A glutamine set between two prolines, just before a glycine, is the most distinctive residue of this site on the hemerythrin-like domain-containing protein from Thalassotalea marina. Around it lie a few loop residues and the neighbouring helices. All structures and outcomes described here come from a model's predictions, and none has been measured.

The target sequence is: MLFKLVNMNKILYWISYMSLINNYFSVDHQKLDCLFEAFISHRTKGDDNGYNYFQLFHKGLIQHIEWEEKILFPFIENLVPMSQGPTSVMCEEHGQIKVLLEIIDHKLASQFNGEILEITQLTTILAAHNLKEENVLYPMIDNNINQAQRAEIFSEMELLQQTKRA

The binder is an antibody Fv, numbered sequentially along each chain, and it starts as: VH: EVQLVESGAEVVKPGASVKMSCKASGYTFTNWIMHWIKQTPGQGLEWIGAIYPKNGKTSYTQKFKVKATLTSDKSSSTAYMQLSSLTSEDSAVYFCARGGPITWGSMGYWGQGTSVTVSS VL: DIVMTQSPASLTVSLGQRATISCRASKSVYLWEQYFLHWYQQRPGQPPKLLIYLASNLESGVPARFNGSGSGTDFTLNIHPVEEEDAATYYCQHSYSDPVTFGSGTKLEIK

Predicted structure:
């Protein structure tokens, strides 16, 4: 009986954890980090496949930012007290990240062989940015929405992604 | 550079209304909330409320919900506060302030203040 | 509404000494591992100026002689060494919830 109850509680915890905003978006950060690490590994070897990983990372990060700015941020900005809204900093940092992504993509596409200083700049701003989201923003959102609201957010994210494929 | 420039001093009679402005520059106006704060001469600071220009959402201290109305104009990057049914208790300096970069509740940039004097 | 209680109401400090200003919140302002408590300086005839945000973080351009600390409901602003330009009124403010509220202020004078 106790073993069954413990296993059921772990299953329920896992399902609840996987449906949270913090879990989904933090896992997406990890997926993007893996793509970026693959890019760096191949570039260090002088392997042409490095640019393909950067392109996947770039496209994935733009989608991640778009989900946040078009769906997640507006949704929570209508629900939380005005005193607690930290999203303007995130949007400004998104702008800086997008500029760095474009510069890096252009240099890689032109087969620039020198040191790309913008890679270090991107790594620095993105690491700090993601920690603020994971430690503050995403938990704040999860603490202020219910299951129906979470389902609505994920539904809109799916629709946004489908529109871009068309 | 971030700047908040408030409208000029007002001398008004009891029972009147006044509408003051706060013109913002040096940042993306719609992305940041604007706070409004009352300071009575020789007294402390009272938060009146705030507006989020992106969507027009407002929040007020209960005391000011009937007294004050916050609006904004995205095209001119200007926030407004209207005070109605003025009494001598409304004589004060009124500040606009923009929320801070880490949390909106910290107020890193302030206007110069608008003085309102209600006299018979 | 959260009540912010400052003490003392006024304080006179000799040049070069330490000024200590206390602020107490009527309930916790702790959320997501941060204290939503801020400090402002207001010189006569000027708007308030943000000094410290989230209890202990120094705002850009503020001298290192300003220091914020505290936990729970009790917070402190320290100024050391005190300089002539520090003569002003100091306010604490919470932003844990709406409405935000300010302390009643502490007037610092330099002798």
């Amino acid at each position: 009986m106790l073993f069954k109850l413990v296993n059921m509680n772990k299953i329920l915890y896992w399902i609840s954890y996987m449906s949270l905003i913090n879990n989904y978006f933090s896992v997406d950060h990890q997926k993007l980090d893996c793509l970026f690490e693959a890019f760096i590994s191949h570039r260090t070897k002088g392997d042409d496949n490095g640019y393909n990983y950067f392109q996947l990372f770039h496209k994935g990060l733009i989608q991640h930012i778009e989900w946040e700015e078009k769906i997640l941020f507006p949704f929570i900005e209508n629900l939380v007290p005005m005193s607690q809204g930290p999203t303007s900093v995130m949007c400004e940092e998104h702008g800086q990240i997008k500029v760095l992504l474009e510069i890096i993509d252009h240099k890689l596409a032109s087969q620039f062989n020198g040191e790309i200083l913008e890679i270090t700049q991107l790594t620095t701003i993105l690491a700090a940015h993601n920690l603020k989201e994971e430690n503050v923003l995403y938990p704040m959102i999860d603490n202020n929405i219910n299951q129906a609201q979470r389902a609505e957010i994920f539904s809109e994210m799916e629709l946004l992604q489908q529109t871009k494929r068309a | 550079e971030v700047q908040l420039v408030e409208s000029g001093a007002e001398v008004v009679k009891p029972g009147a209304s006044v509408k003051m402005s706060c013109k913002a520059s040096g940042y993306t106006f719609t992305n940041w909330i604007m706070h409004w704060i009352k300071q009575t001469p020789g007294q402390g600071l009272e938060w009146i409320g705030a507006i989020y220009p992106k969507n027009g959402k407002t929040s007020y201290t209960q005391k000011f919900k009937v007294k004050a109305t916050l609006t904004s104009d995205k095209s001119s990057s200007t926030a407004y506060m209207q005070l109605s049914s003025l009494t001598s208790e409304d004589s004060a300096v009124y500040f606009c302030a923009r929320g801070g970069p880490i949390t909106w509740g910290s107020m890193g940039y302030w206007g110069q203040g608008t003085s309102v004097t209600v006299s018979s | 509404d959260i009540v912010m209680t400052q003490s003392p109401a006024s304080l006179t400090v000799s040049l070069g000494q330490r000024a200590t200003i206390s602020c107490r919140a009527s309930k916790s302002v702790y959320l997501w591992e941060q204290y939503f408590l801020h400090w402002y300086q207001q010189r006569p005839g000027q708007p308030p100026k943000l000094l410290i945000y989230l209890a202990s973080n120094l705002e850009s351009g503020v001298p290192a002689r300003f220091n914020g600390s505290g936990s729970g409901t009790d917070f402190t602003l320290n100024i050391h060494p005190v300089e002539e330009e520090d003569a002003a009124t100091y306010y604490c403010q919470h932003s844990y919830s709406d409405p935000v509220t300010f302390g009643s202020g502490t007037k610092l004078e330099i002798k």

Residues marked heavy or light belong to the antibody, and all others to the target. Each design is compared with the parent sequence, meaning the best one so far. The model cannot place the starting antibody reliably, so its contacts are unknown.

The first design is light D98->S, which takes a negative charge out of CDR-L3. Predicted binding is reduced. Neither version has a reliable pose, so the loss cannot be traced to a contact.

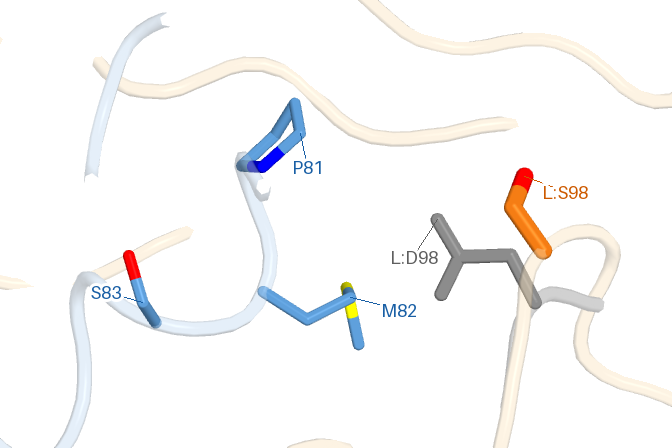
Light D98->S near P81, M82 and S83, with the old side chain in gray, the new one in orange and target residues in blue. The close-ups each come from a single predicted structure, whose polar contacts are dashed; the discussion ignores those that don't recur across predictions.

Heavy W104->Y puts a smaller, more polar aromatic ring in CDR-H3. This is predicted to diminish binding. The placement stays uncertain and offers no explanation.

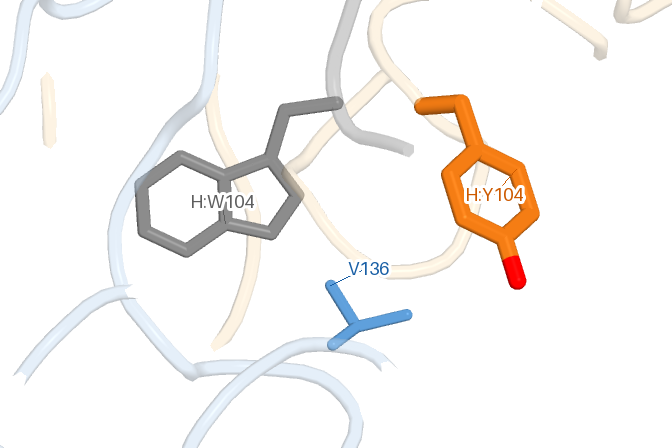
Heavy W104->Y near V136, with the old binder overlaid on the new pose.

Light S95->L exchanges a small polar side chain in CDR-L3 for a branched hydrophobic one. The result is a predicted loss, again without a dependable pose to interpret.

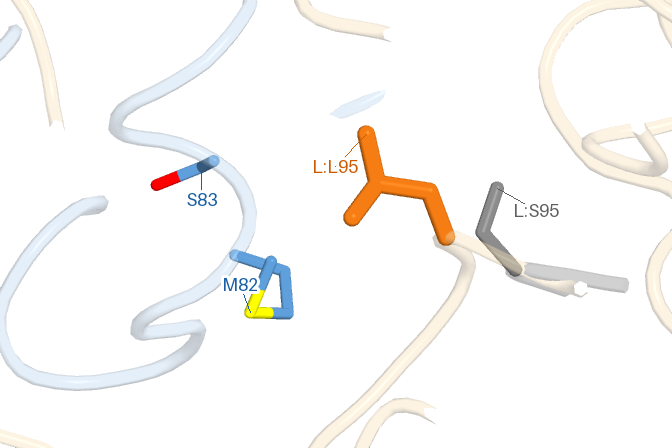
Light S95->L beside M82 and S83.

Heavy G105->Q + light S95->I + light S97->N + light D98->Y enlarges side chains in both CDR3 loops. Predicted binding is reduced. The complex remains ill defined, and the effects of the mutations cannot be separated.

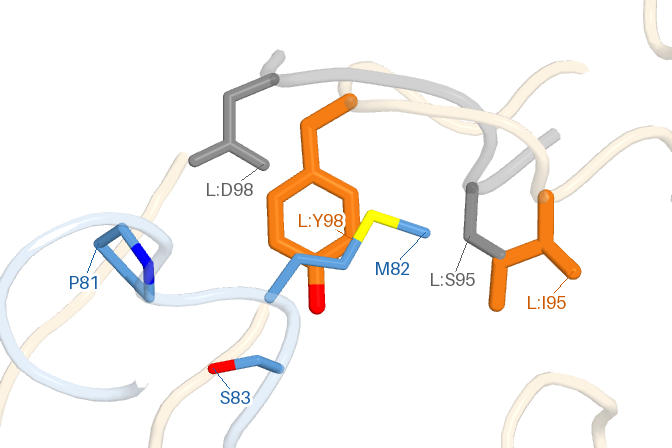
Light D98->Y and light S95->I near P81, M82 and S83.

Light L31->W adds a broad aromatic surface to CDR-L1. The model predicts a loss of binding and still finds no convincing placement, so the cause is unknown.

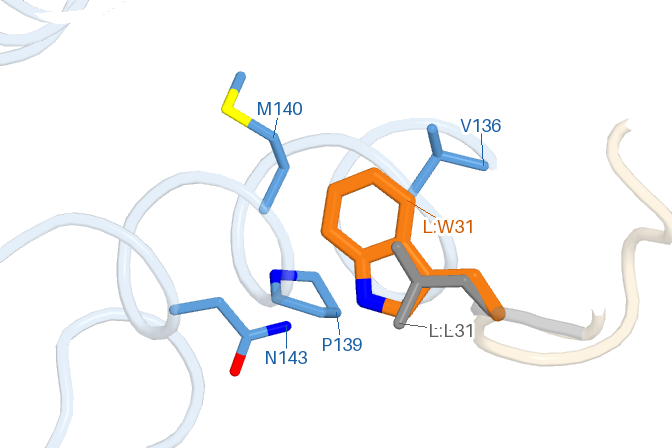
Light L31->W near V136, P139 and M140, with the old binder overlaid on the new pose.

Light Y96->T replaces an aromatic ring in CDR-L3 with a short, branched, polar side chain. Predicted binding is greatly improved, and this becomes the parent sequence. The antibody now settles into a defined pose, with light T96 only grazing P81 and Q84. Since the threonine contributes so little contact, the gain probably comes from removing a ring that obstructed the approach or held the loop in an unsuitable shape.

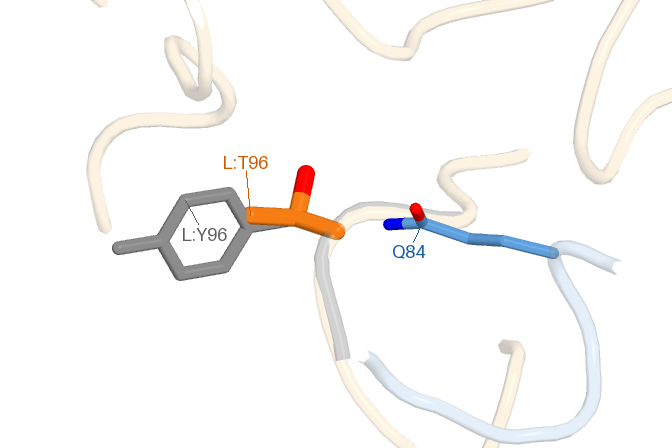
Light Y96->T beside Q84, with the old binder overlaid on the new pose.

Heavy K54->Y alters a CDR-H2 lysine that just brushes C91. A large predicted loss follows, and the pose is no longer reliable. So faint a contact does not explain the result, though the lysine's charge or flexibility may matter near this acidic stretch of the target.

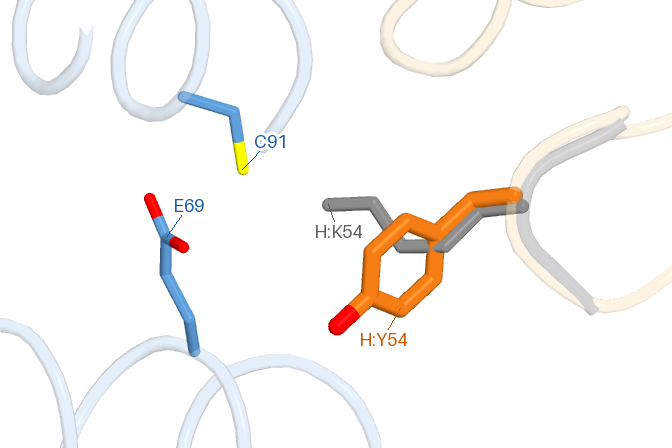
Heavy K54->Y near E69 and C91, overlaid on the parent's pose.

The next design is heavy I51->W + light S95->K + light D98->S + light V100->T. In the parent sequence, heavy I51 and light V100 lightly touch M82 and S83, respectively. Light S95 hydrogen-bonds to Q84 through its backbone, while light D98 rests against P81 and hydrogen-bonds to S83. Together the mutations are predicted to diminish binding sharply, leaving no clear pose. Added bulk and the removal of the aspartate are both plausible causes, but neither is isolated here.

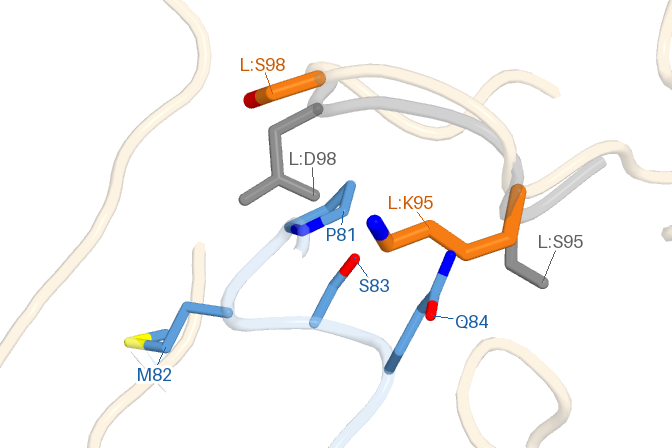
Light D98->S and light S95->K near P81, S83 and Q84, overlaid on the parent's pose.

Heavy G105->E gives a charged side chain to a CDR-H3 glycine whose backbone hydrogen-bonds to the backbone of Q84. Predicted binding is greatly reduced, and the defined pose disappears. Main chains must come close to pair this way, so there may be no room for glutamate, or the loop may need a turn that glycine makes most easily.

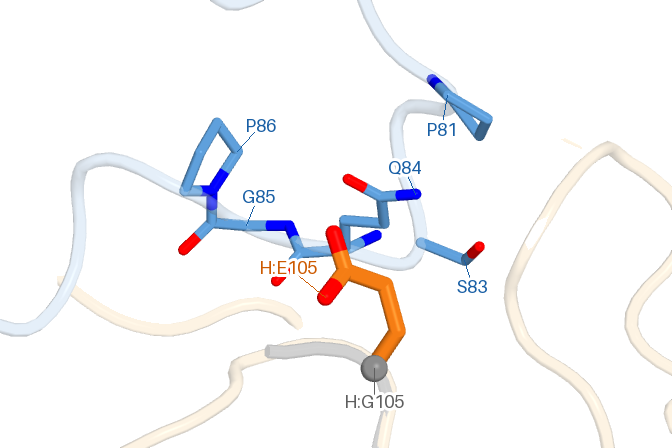
Heavy G105->E near Q84, G85 and P86, overlaid on the parent's pose.

Heavy Y27->E + heavy W104->N + light W32->Y + light D98->Q spans four loops. Heavy Y27 makes slight contact with E92, and heavy W104 lies against Q84 and P86, with a hydrogen bond to the P86 backbone. Light W32 covers V80 and M140, and light D98 engages P81 and S83. The combination brings a large predicted loss, with no trustworthy placement. Shrinking both tryptophans probably gives up nonpolar packing, although the other mutations may contribute.

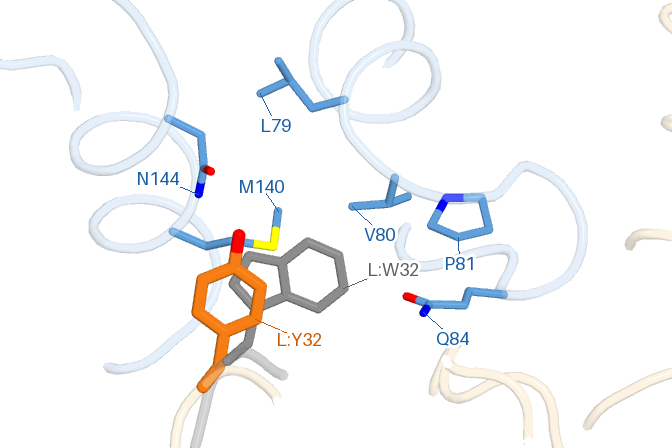
Light W32->Y near V80, P81 and M140, overlaid on the parent's pose.

In heavy A50->D + light F36->Y + light S95->P + light T96->G, the heavy alanine is a marginal neighbour of M82. The light residues all meet Q84: light F36 by packing, light S95 by its backbone hydrogen bond, and light T96 by a glancing contact that extends to P81. Predicted binding is strongly reduced, and the model cannot dock the variant reliably. Adjacent proline and glycine could reshape CDR-L3, but a new charge beside M82 or the extra hydroxyl near Q84 could also be responsible.

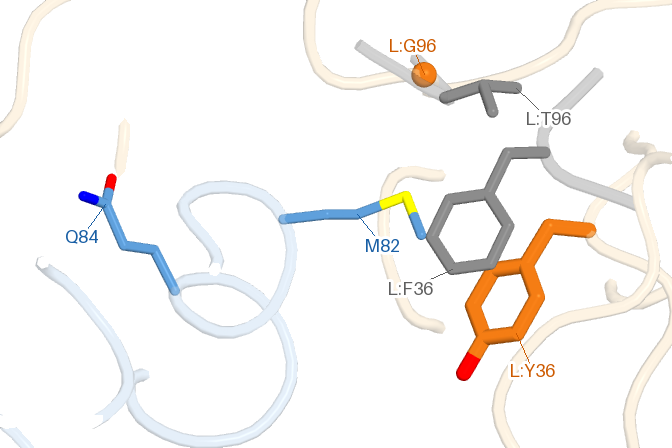
Light F36->Y and light T96->G beside M82 and Q84.

Heavy P101->D changes a CDR-H3 proline that only skims V89. It is predicted to boost binding and is carried into the parent sequence. The aspartate touches V89 just as lightly, so contacts do not account for the gain. Releasing the proline's backbone constraint may let the loop sit better.

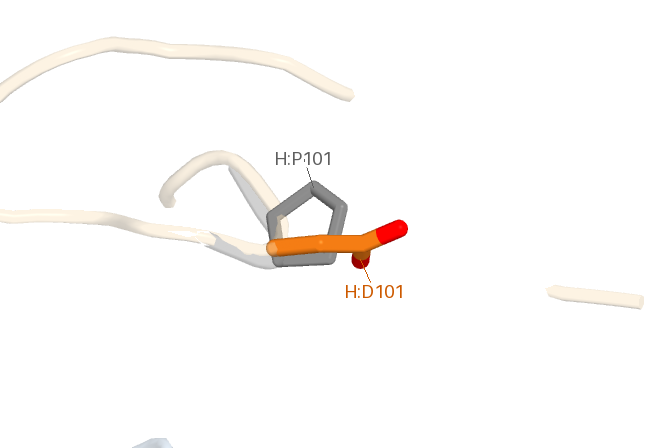
Heavy P101->D, with no target residue close enough to be drawn.

Heavy Y52->D + heavy K54->R + heavy G105->E + light S95->G comes next. Heavy Y52 both packs against E77 and hydrogen-bonds to it, heavy K54 brushes C91, and the backbones of heavy G105 and light S95 bond to Q84. The predicted loss is large, and no reliable pose survives. Heavy G105->E has already done as much alone, and an aspartate facing E77 would be expected to add repulsion. Little can be concluded about the other mutations.

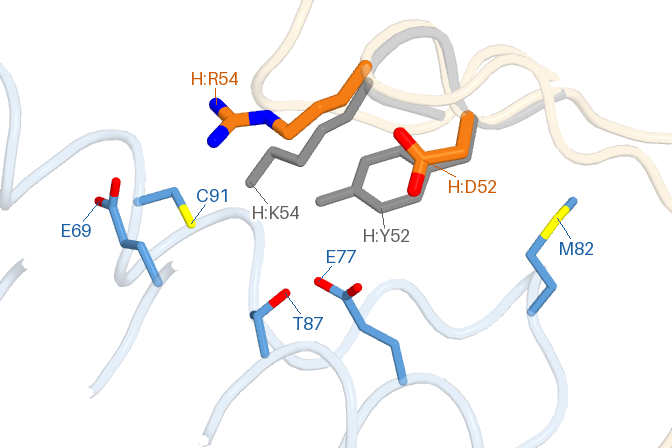
Heavy Y52->D and heavy K54->R near E69, E77 and C91, overlaid on the parent's pose.

Heavy D101->N + heavy I102->P + light L31->Y + light S95->A acts mostly on peripheral contacts. The heavy residues are in faint contact with V89, as light L31 is with Q84, while light S95 holds its backbone bond to Q84. Predicted binding is improved, and all four mutations join the parent sequence. Heavy N101 now packs against V89, perhaps because a neutral amide suits a hydrophobic neighbour better than a carboxylate does, and heavy P102 still only grazes it. Light A95 keeps the backbone bond, which needs no serine hydroxyl. Light Y31 has no persistent target contact, and heavy I33 stops packing against G85. This comparison cannot credit any single mutation.

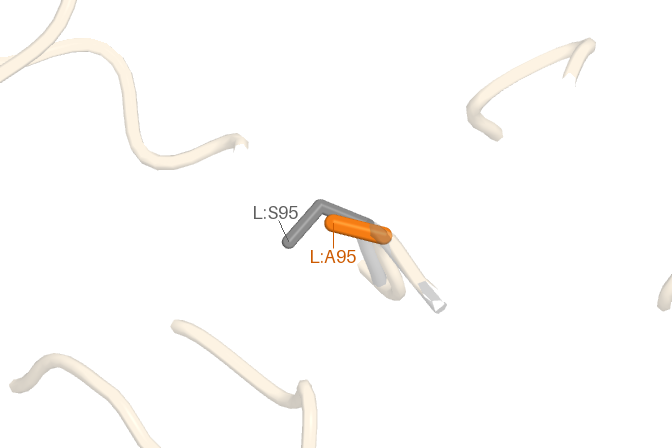
Light S95->A, with no target residue close enough to be drawn.

Light F36->R replaces the CDR-L1 ring lying against Q84 with a long, positively charged side chain. This is predicted to diminish binding greatly, and the placement becomes uncertain. The glutamine probably benefits from a flat, neutral surface, and arginine would be costly to bury in its place.

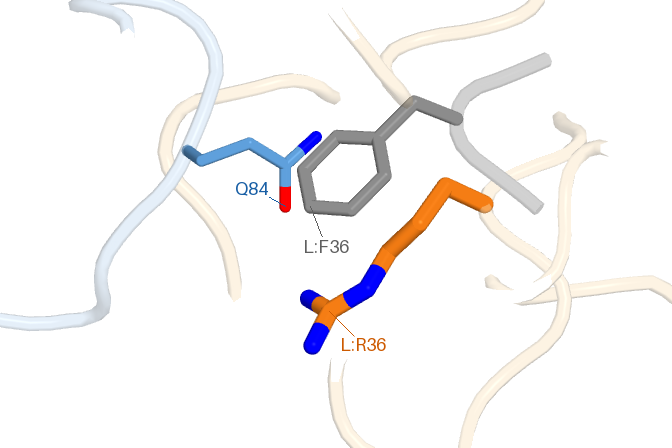
Light F36->R beside Q84.

Heavy P102->I restores the original isoleucine where proline lightly touches V89. The model gives a predicted loss, so the proline stays. The isoleucine makes no lasting target contact. Heavy I33 regains its packing against G85, but heavy N101 loses its packing against V89, and heavy T103 its hydrogen bond to the Q84 backbone. The proline therefore seems to help by shaping CDR-H3 so that its neighbours reach the target.

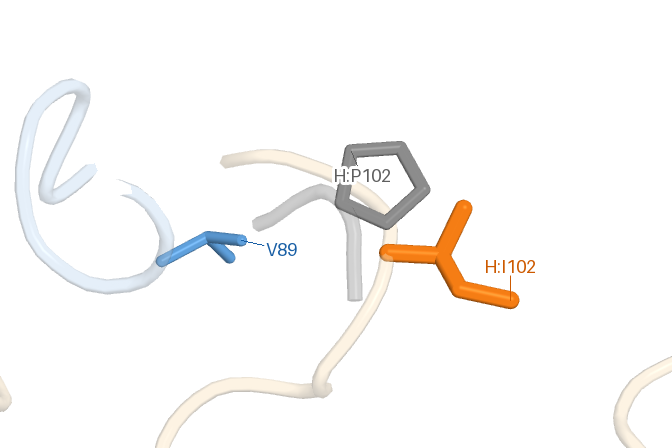
Heavy P102->I beside V89.

The best design overall carries heavy P101->N + heavy I102->P + light L31->Y + light S95->A + light Y96->T relative to the start. Its predicted binding is greatly improved, and its interface is modelled with confidence.

Its sequence is: VH: EVQLVESGAEVVKPGASVKMSCKASGYTFTNWIMHWIKQTPGQGLEWIGAIYPKNGKTSYTQKFKVKATLTSDKSSSTAYMQLSSLTSEDSAVYFCARGGNPTWGSMGYWGQGTSVTVSS VL: DIVMTQSPASLTVSLGQRATISCRASKSVYYWEQYFLHWYQQRPGQPPKLLIYLASNLESGVPARFNGSGSGTDFTLNIHPVEEEDAATYYCQHATSDPVTFGSGTKLEIK

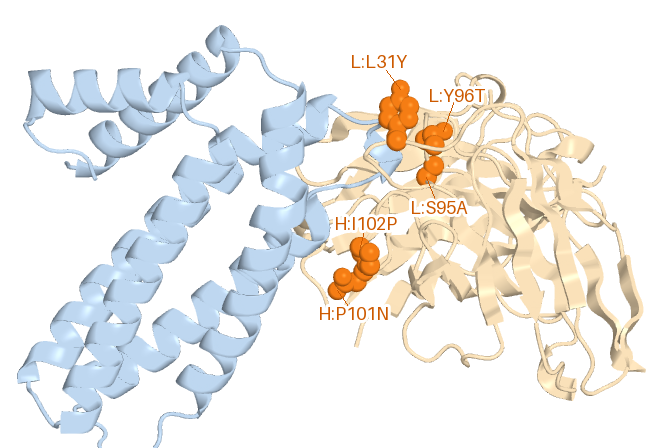
The final complex, with the target in pale blue, the binder in pale orange and side chains that differ from the start as orange spheres.

The predictions favor a binder that surrounds Q84 and pairs closely with the target's backbone. Heavy W104 and heavy G105 form main-chain hydrogen bonds with Q84, heavy T103 bonds to the backbone at Q84 and G85, and light A95 reaches Q84 through its own backbone. The preferred support is glycine at heavy 105, small side chains at light 95 and 96, and a neutral asparagine followed by proline at heavy 101 and 102, next to V89.

Aromatic residues supply much of the modelled packing: light F36 against Q84, heavy W104 against Q84, P86 and M140, and light W32 against V80, M140 and N144. Light D98 offers S83 a hydrogen-bonding partner while resting on P81, and heavy Y52 meets E77 with both packing and a hydrogen bond. Heavy T28, N31 and W32 hydrogen-bond to E92, and heavy H35 and W47 pack against S83, although no design varies these positions.

The clearest things to avoid, by these predictions, are tyrosine at light 96 or heavy 54, glutamate at heavy 105 and arginine at light 36. Smaller replacements for the interface tryptophans and bulky residues at light 95 also look unfavorable, though that evidence comes from combined mutations or uncertain poses.